Client: The target is a DUF4183 domain-containing protein from Paenibacillus, possibly just one domain of it.

Target sequence: MGLQGPAGIQGLIGPQGPIGMPGPIGPPGPQGPPGELSNVIVIPEVNRYVYTLTTDLVLTSPVIIAADQFVDDAGVSSSVFSGLGINCFHNLFINGILQRGNIYSAVPHGLTLHALGGTLYSGTPIALETIQLNVKIY

The starting 67-residue minibinder: QNYSYNEAFMDDIKDMLDPMENNPDESKPYKDILEDYLEPVSQIVAEDPKPKYIKIKERIEKILAAQ

A model of the two together, with the target as the first chain:
């Protein structure tokens, strides 16, 4: 569940007075009943892209790995990662360990590992999982 | 969420670009990736047009134009 995290502040100094206003509006009417949802289903599309390192990667600077270096669950390499659109989220696993979202960036043609220091050794699997949530109304 | 750390993201883009500008042949394999990054960089610039961020966008555009 997403969080809102705004700084709560205020009710500050009264500003200068408002512009002259029309007369008071009557109270709002009662709230209407809750709306009725149509038939809605959510169909997830999940893709997994794995690249097993063939060399050591030293993360003293950002490292770019092209999407075509990864293979999906069918063993197929594509030029792009699917499932990076607006109704999507993704996870990165390095050696089976889920990574925080601020250590990488994923775009359709590639994965960038940010410069966090350290070394990823040859044989390490890097897996990007993308999840697209498709809403169907019928 | 990837964009909640715009300053850190833009610093990482800058570091990615530095070697490409010094050696133009090094940017050639990354054309499509750089094009992909132009959209989120442009969005950050549109929402917060700091000179530093505008310069990063212009650097991406210059590298792409040189190809």
């Amino acid at each position: 569940m997403g969080l809102q995290g705004p700084a709560g502040i205020q009710g500050l100094i009264g500003p200068q007075g408002p512009i002259g206003m029309p007369g008071p509006i009557g109270p709002p009417g009662p709230q209407g009943p809750p709306g009725e949802l149509s038939n809605v289903i959510v169909i997830p599309e999940v893709n997994r892209y794995v690249y097993t390192l063939t060399t050591d990667l030293v993360l003293t600077s950002p490292v770019i790995i092209a999407a075509d270096q990864f293979v999906d669950d069918a063993g197929v390499s594509s030029s792009v990662f699917s499932g990076l659109g607006i109704n999507c989220f993704h996870n990165l696993f390095i050696n089976g360990i889920l990574q925080r979202g601020n250590i990488y960036s994923a775009v359709p043609h590639g994965l960038t590992l940010h410069a966090l220091g350290g070394t990823l050794y040859s044989g390490t699997p890097i897996a990007l999982e993308t999840i697209q949530l498709n809403v169907k109304i019928y | 969420q990837n964009y909640s750390y715009n300053e850190a993201f833009m610093d990482d883009i800058k570091d990615m670009l530095d070697p490409m500008e010094n050696n133009p042949d090094e940017s050639k394999p990354y054309k499509d990736i750089l094009e992909d990054y132009l959209e989120p960089v442009s969005q950050i610039v549109a929402e917060d047009p700091k000179p530093k961020y505008i310069k990063i966008k212009e650097r991406i555009e210059k590298i792409l134009a040189a190809q």

Where is the site?

Consultant: It spans the target's strand residues Ile64, Ser105, Val107, Gly110 and Thr112, and its loop residues Pro62, Gly101, Asn102, Pro108, His109 and His114. The binder faces it with two helices. All structures and binding outcomes here are computed predictions, not measurements.

Client: With the starting design as the baseline, how does the binder fare with Asp32Pro+Ile33Met?

Consultant: Predicted affinity falls sharply. In the baseline's second helix, Asp32 rests against target His109, and Ile33 against target Ile64, His109 and Gly110. The candidate has no reliable placement. Proline may strain the helix, or flexible methionine may fit less well than branched isoleucine.

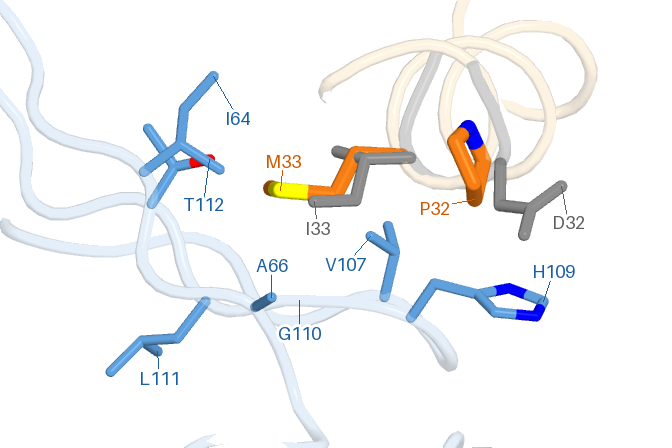
Asp32Pro+Ile33Met overlaid on the earlier pose near target Ile64, His109 and Gly110, with old side chains gray, new ones orange and target residues blue. Here and below, any dashes link polar atoms that lie close in one sampled model; the text follows the consensus of the predictions, so the two can differ.

Client: What about Met16Ser+Asp32Glu?

Consultant: The predicted effect is negative, with an uncertain pose. Met16, in the first helix, lies against target Ile64, and small, polar serine probably cannot replace that hydrophobic contact. Glutamate also lengthens the acid beside target His109, so either could be responsible.

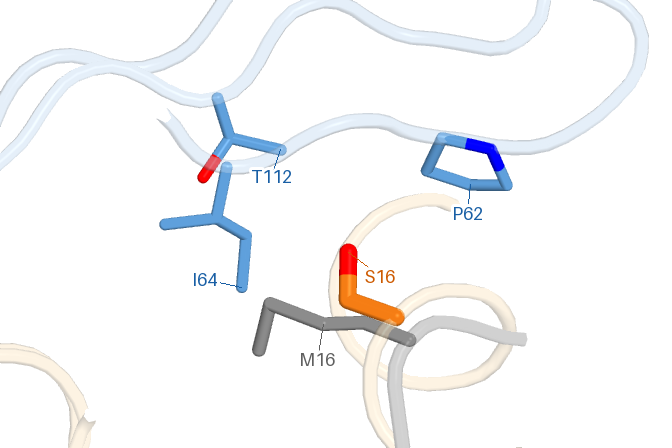
Met16Ser beside target Pro62, Ile64 and Thr112.

Client: And Phe9Tyr+Tyr30Val?

Consultant: The calculation disfavors it and finds no dependable pose. Phe9 only grazes target Ser105, while Tyr30 leans on target Ile64. Valine may be too short to reach Ile64, though the added hydroxyl at position 9 could also matter.

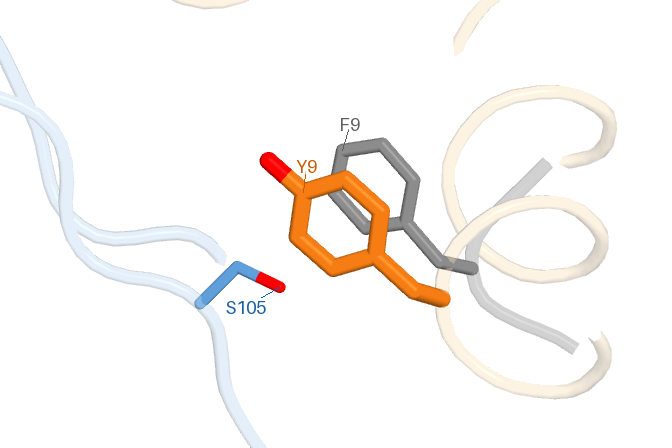
Phe9Tyr beside target Ser105.

Client: What happens with Asp12Ala+Asp32Leu?

Consultant: Predicted affinity rises, and this becomes the baseline. Ala12 gives up aspartate's hydrogen bond to target His114 but still touches it, and Leu32 keeps the contact with target His109. Phe9 now settles against target Ser105, and Met16 reaches target Pro62. Shedding two charges may make the interface cheaper to bury.

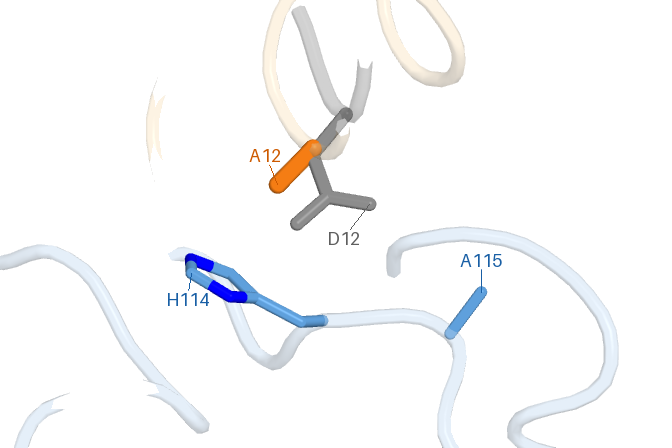
Asp12Ala beside target His114 and Ala115.

Client: How does Gln1Asn+Leu34Ala do?

Consultant: It is strongly disfavored by the calculation, with no trustworthy pose. Neither original residue steadily touches the target, so contacts don't explain this. Leu34 might support the second helix within the binder's fold.

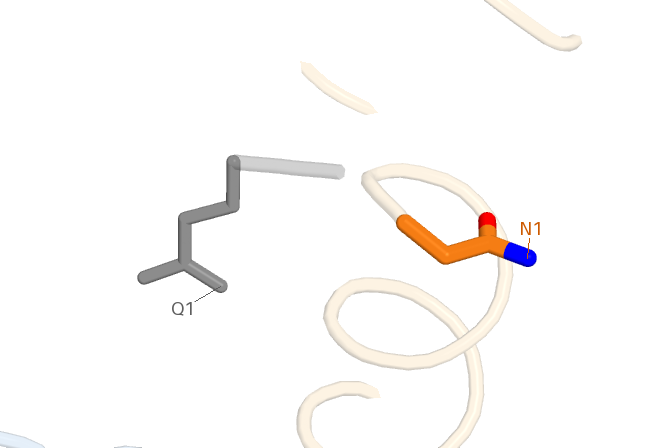
Gln1Asn overlaid on the earlier pose, with no target residue close enough to draw.

Client: What of Gln1Asn+Met16Leu+Leu32Pro+Gln67Leu?

Consultant: The predicted effect is positive, so all four carry into the baseline. Leu16 keeps methionine's contacts with target Pro62 and Ile64, perhaps with less flexibility to lose. Pro32 still meets target His109, and neither terminal residue makes steady contact. No substitution can be credited alone, but Asn1 and Pro32 are tolerated here, casting suspicion on their earlier partners, Leu34Ala and Ile33Met.

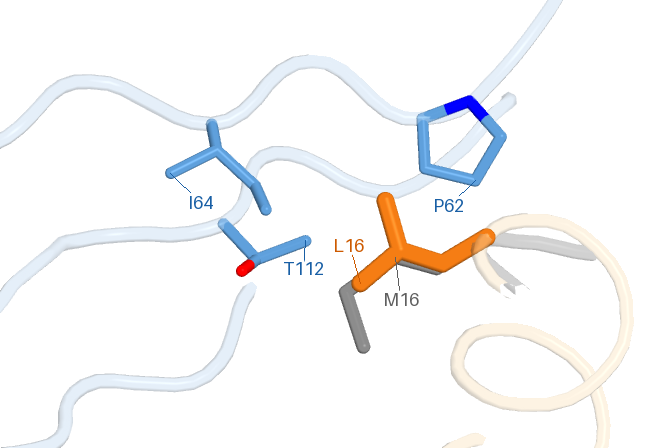
Met16Leu beside target Pro62, Ile64 and Thr112.

Client: Does Tyr5Phe+Pro32Leu change anything?

Consultant: Predicted affinity is about level, and the baseline stays. The pose shifts, with Phe5 touching target Gly101 as well as Asn102, tyrosine's partner. Leu32 meets target His109 as proline does. Unless the effects cancel, the hydroxyl seems dispensable and either nonpolar residue suits position 32.

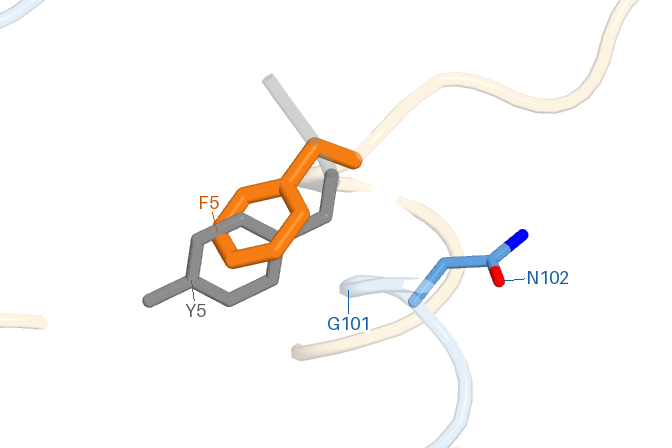
Tyr5Phe beside target Gly101 and Asn102, with the old binder overlaid on the new pose.

Client: And Asn1Gln+Pro19Val?

Consultant: The predicted effect is strongly negative. Neither position has a steady target contact before or after, yet the binder shifts, separating Phe9 from target Ser105 and Leu16 from target Pro62. Pro19 may shape the first helix so that those residues line up.

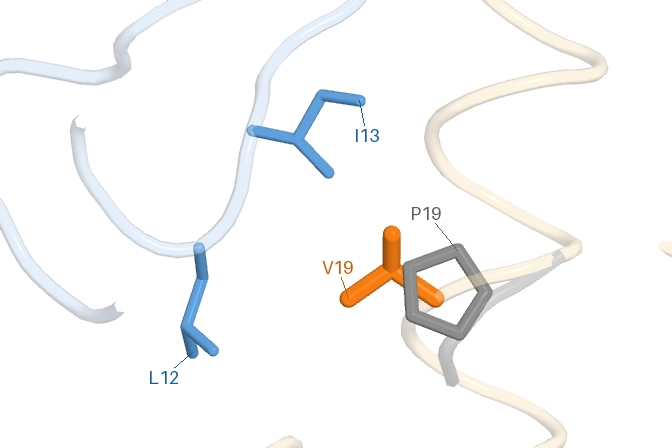
Pro19Val near target Leu12 and Ile13, with the old binder overlaid on the new pose.

Client: What about Asn6Asp+Asn22Lys?

Consultant: The calculation favors it, and both join the baseline. These first-helix positions make no steady target contact in either form, so contacts offer no explanation. The charges might stabilize the helix, with aspartate near its start and lysine near its end.

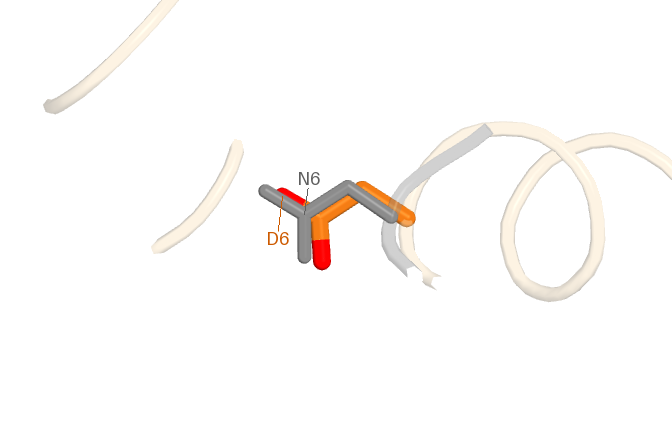
Asn6Asp, with no target residue close enough to draw.

Client: How about Tyr5Gln+Ala8Glu+Phe9Trp+Leu16Gln?

Consultant: Predicted affinity falls steeply. Glu8, Trp9 and Gln16 gain hydrogen bonds to target Asn102, Ser105 and Thr112, respectively. But the pose shifts: Gln5 loses the ring's contacts with target Gly101 and Asn102, Gln16 and Ile33 lose target Ile64, and Tyr37 leaves target Ser105. The new bonds apparently cannot make up for the lost packing.

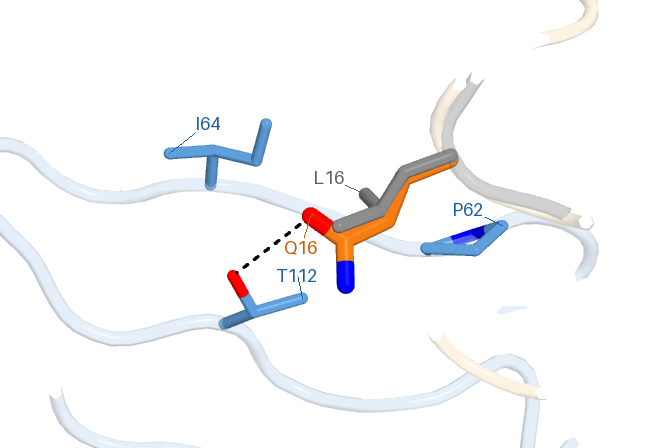
Leu16Gln beside target Pro62, Ile64 and Thr112, with the old binder overlaid on the new pose.

Client: What does Asp36Ser+Tyr37Trp do?

Consultant: Its predicted effect is very negative, and the binder cannot be placed reliably. Asp36 lies along target Val107, Pro108 and His109, hydrogen-bonding to the histidine's backbone and side chain. Tyr37 touches target Ser105 and Val107 and hydrogen-bonds to Thr112. Serine is shorter and uncharged, and tryptophan is bulkier and lacks the hydroxyl, so either could disrupt this network.

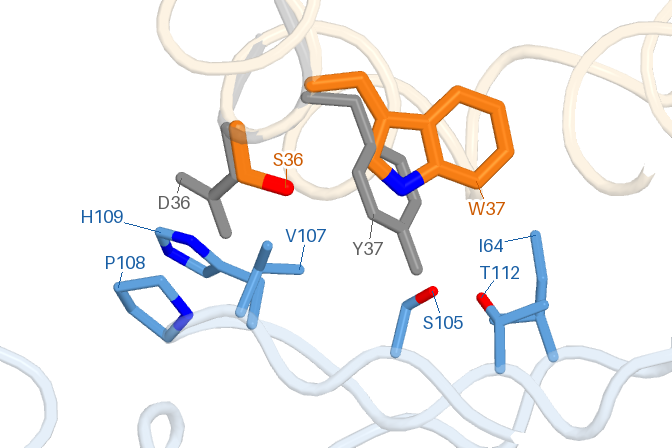
Asp36Ser+Tyr37Trp overlaid on the earlier pose near target Val107, His109 and Thr112.

Client: And Phe9Ala+Asp11Ser?

Consultant: Predicted affinity rises, making this the baseline. Phe9 rests on target Ser105, whereas Ala9 merely brushes Ser105 and His114. Meanwhile Ala8 gains contact with target Asn102, and Ala12 with target Pro62. Removing the ring may let the first helix sit closer, though position 11 could contribute despite having no steady contact.

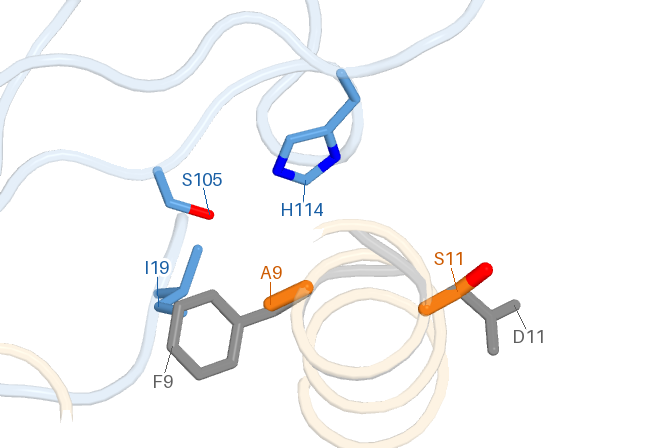
Phe9Ala+Asp11Ser near target Ile19, Ser105 and His114, with the old binder overlaid on the new pose.

Client: What about Pro19Thr+Ile33Met?

Consultant: The calculation strongly disfavors it. Met33 touches target Ile64, His109 and Gly110, just as isoleucine does, and position 19 still has no steady contact, yet the binder adopts a different pose. Both positions appear in earlier losses, so isoleucine's shape, proline's backbone constraint or both may matter.

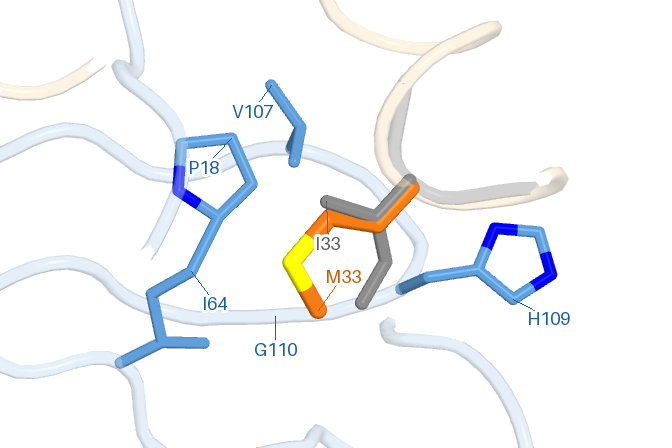
Ile33Met near target Ile64, His109 and Gly110, with the old binder overlaid on the new pose.

Client: How does Leu16Glu+Tyr37Phe fare?

Consultant: There is a large fall in predicted affinity, and no pose is convincing. Glutamate would bring a charge to where leucine meets the target's nonpolar Pro62 and Ile64. Phenylalanine lacks the hydroxyl for the hydrogen bond to target Thr112. Either could be costly.

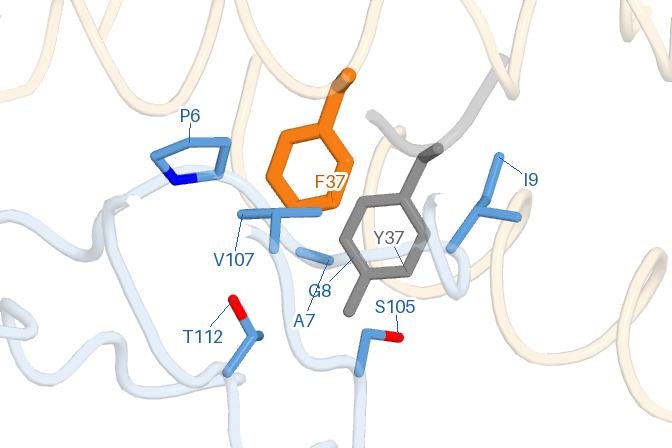
Tyr37Phe beside target Ser105, Val107 and Thr112.

Client: And Ala9Pro+Ile33Leu?

Consultant: The predicted effect is heavily negative. In a different pose, Pro9 loses alanine's faint contacts with target Ser105 and His114, while Leu33 keeps isoleucine's partners and adds target Val107. Proline may distort the first helix, or leucine's different branching may reseat the second.

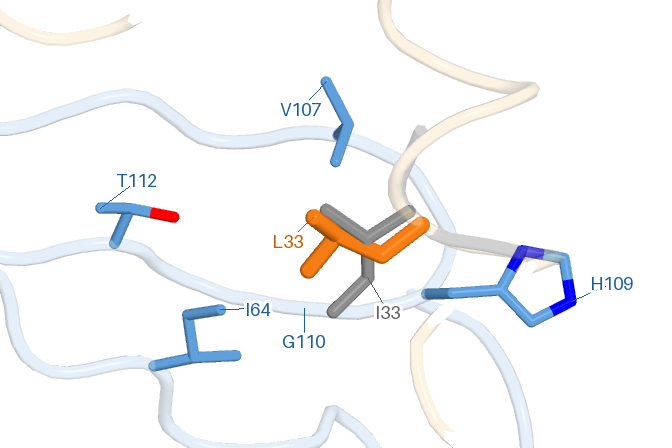
Ile33Leu near target Ile64, Val107 and His109, with the old binder overlaid on the new pose.

Client: What happens with Leu16Met+Tyr30Asp?

Consultant: Predicted affinity falls a long way. Asp30 loses tyrosine's contact with target Ile64, and Met16 keeps Ile64 but trades target Pro62 for Thr112. As the binder shifts, Tyr5, Ala8 and Ala12 lose target Gly101, Asn102 and Pro62, respectively. Since earlier baselines accommodate Met16, the likelier cause is a short acid replacing the ring beside a hydrophobic residue.

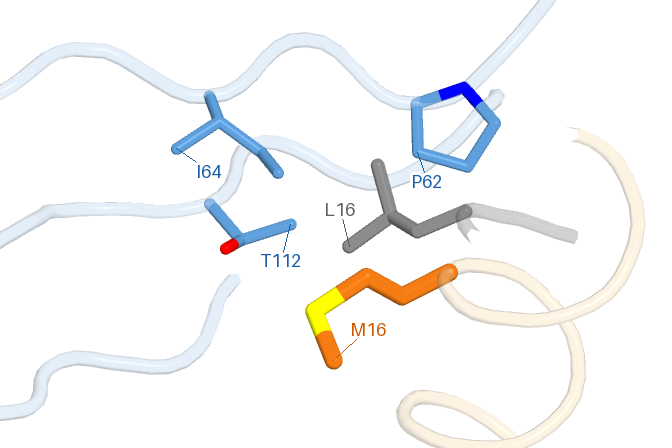
Leu16Met beside target Pro62, Ile64 and Thr112.

Client: What of Ala12Phe+Pro32Tyr?

Consultant: It is heavily disfavored by the calculation, and its placement is unreliable. Ala12 sits against target Pro62 and His114, where a ring may not fit. Tyrosine also adds bulk where Pro32 meets target His109, so crowding at either spot is plausible.

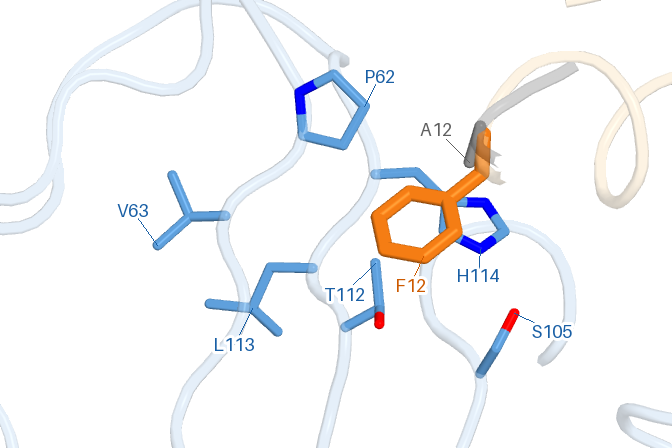
Ala12Phe overlaid on the earlier pose near target Pro62, Thr112 and His114.

Client: And Ala9Leu+Asp15Asn?

Consultant: Predicted affinity falls sharply. Leu9, like alanine, only skims target Ser105 and His114. Asp15 rests on target Pro62, but Asn15 just grazes it and Ser61. The pose shifts: Tyr5 and Ala8 leave target Gly101 and Asn102, respectively, for His114, which Ala12 loses, and Ile33 gains target Ala66. Leucine's bulk or the lost charge may displace the first helix.

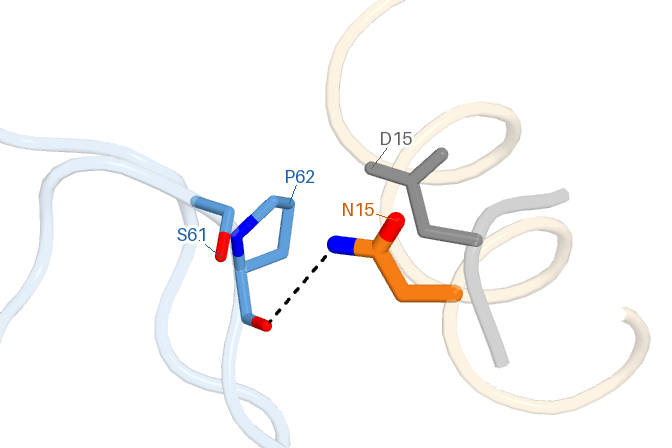
Asp15Asn beside target Ser61 and Pro62, with the old binder overlaid on the new pose.

Client: Which design is best overall?

Consultant: The baseline reached with Phe9Ala+Asp11Ser. Its interface is confidently modelled, and its predicted affinity is far above the start's. It carries Gln1Asn+Asn6Asp+Phe9Ala+Asp11Ser+Asp12Ala+Met16Leu+Asn22Lys+Asp32Pro+Gln67Leu.

Final sequence: NNYSYDEAAMSAIKDLLDPMEKNPDESKPYKPILEDYLEPVSQIVAEDPKPKYIKIKERIEKILAAL

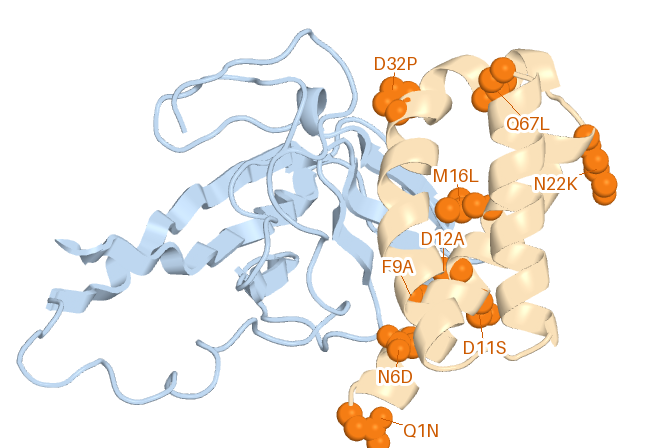
The final complex, with the target pale blue, the binder pale orange and side chains that differ from the start as orange spheres.

Client: So what does this target want from a binder?

Consultant: The substitutions all come in groups, so individual preferences are inferences. The predictions favor hydrophobic cover for target Ile64, from the binder's Leu16, Tyr30 and Ile33. They favor keeping Asp36 and Tyr37 for hydrogen bonds to target His109 and Thr112, and proline or leucine at position 32 against His109.

Along the first helix, they favor an aromatic ring at position 5 by target Gly101 and Asn102, small alanines at 8, 9 and 12, and Asp15 against target Pro62. Pro19 and Leu34 seem worth keeping despite having no steady target contact.

They argue against polar residues at 16, short side chains at 30, replacing Ile33 even with a similar residue, large rings at 12 or 32, proline at 9, and trading hydrophobic packing for extra hydrogen bonds.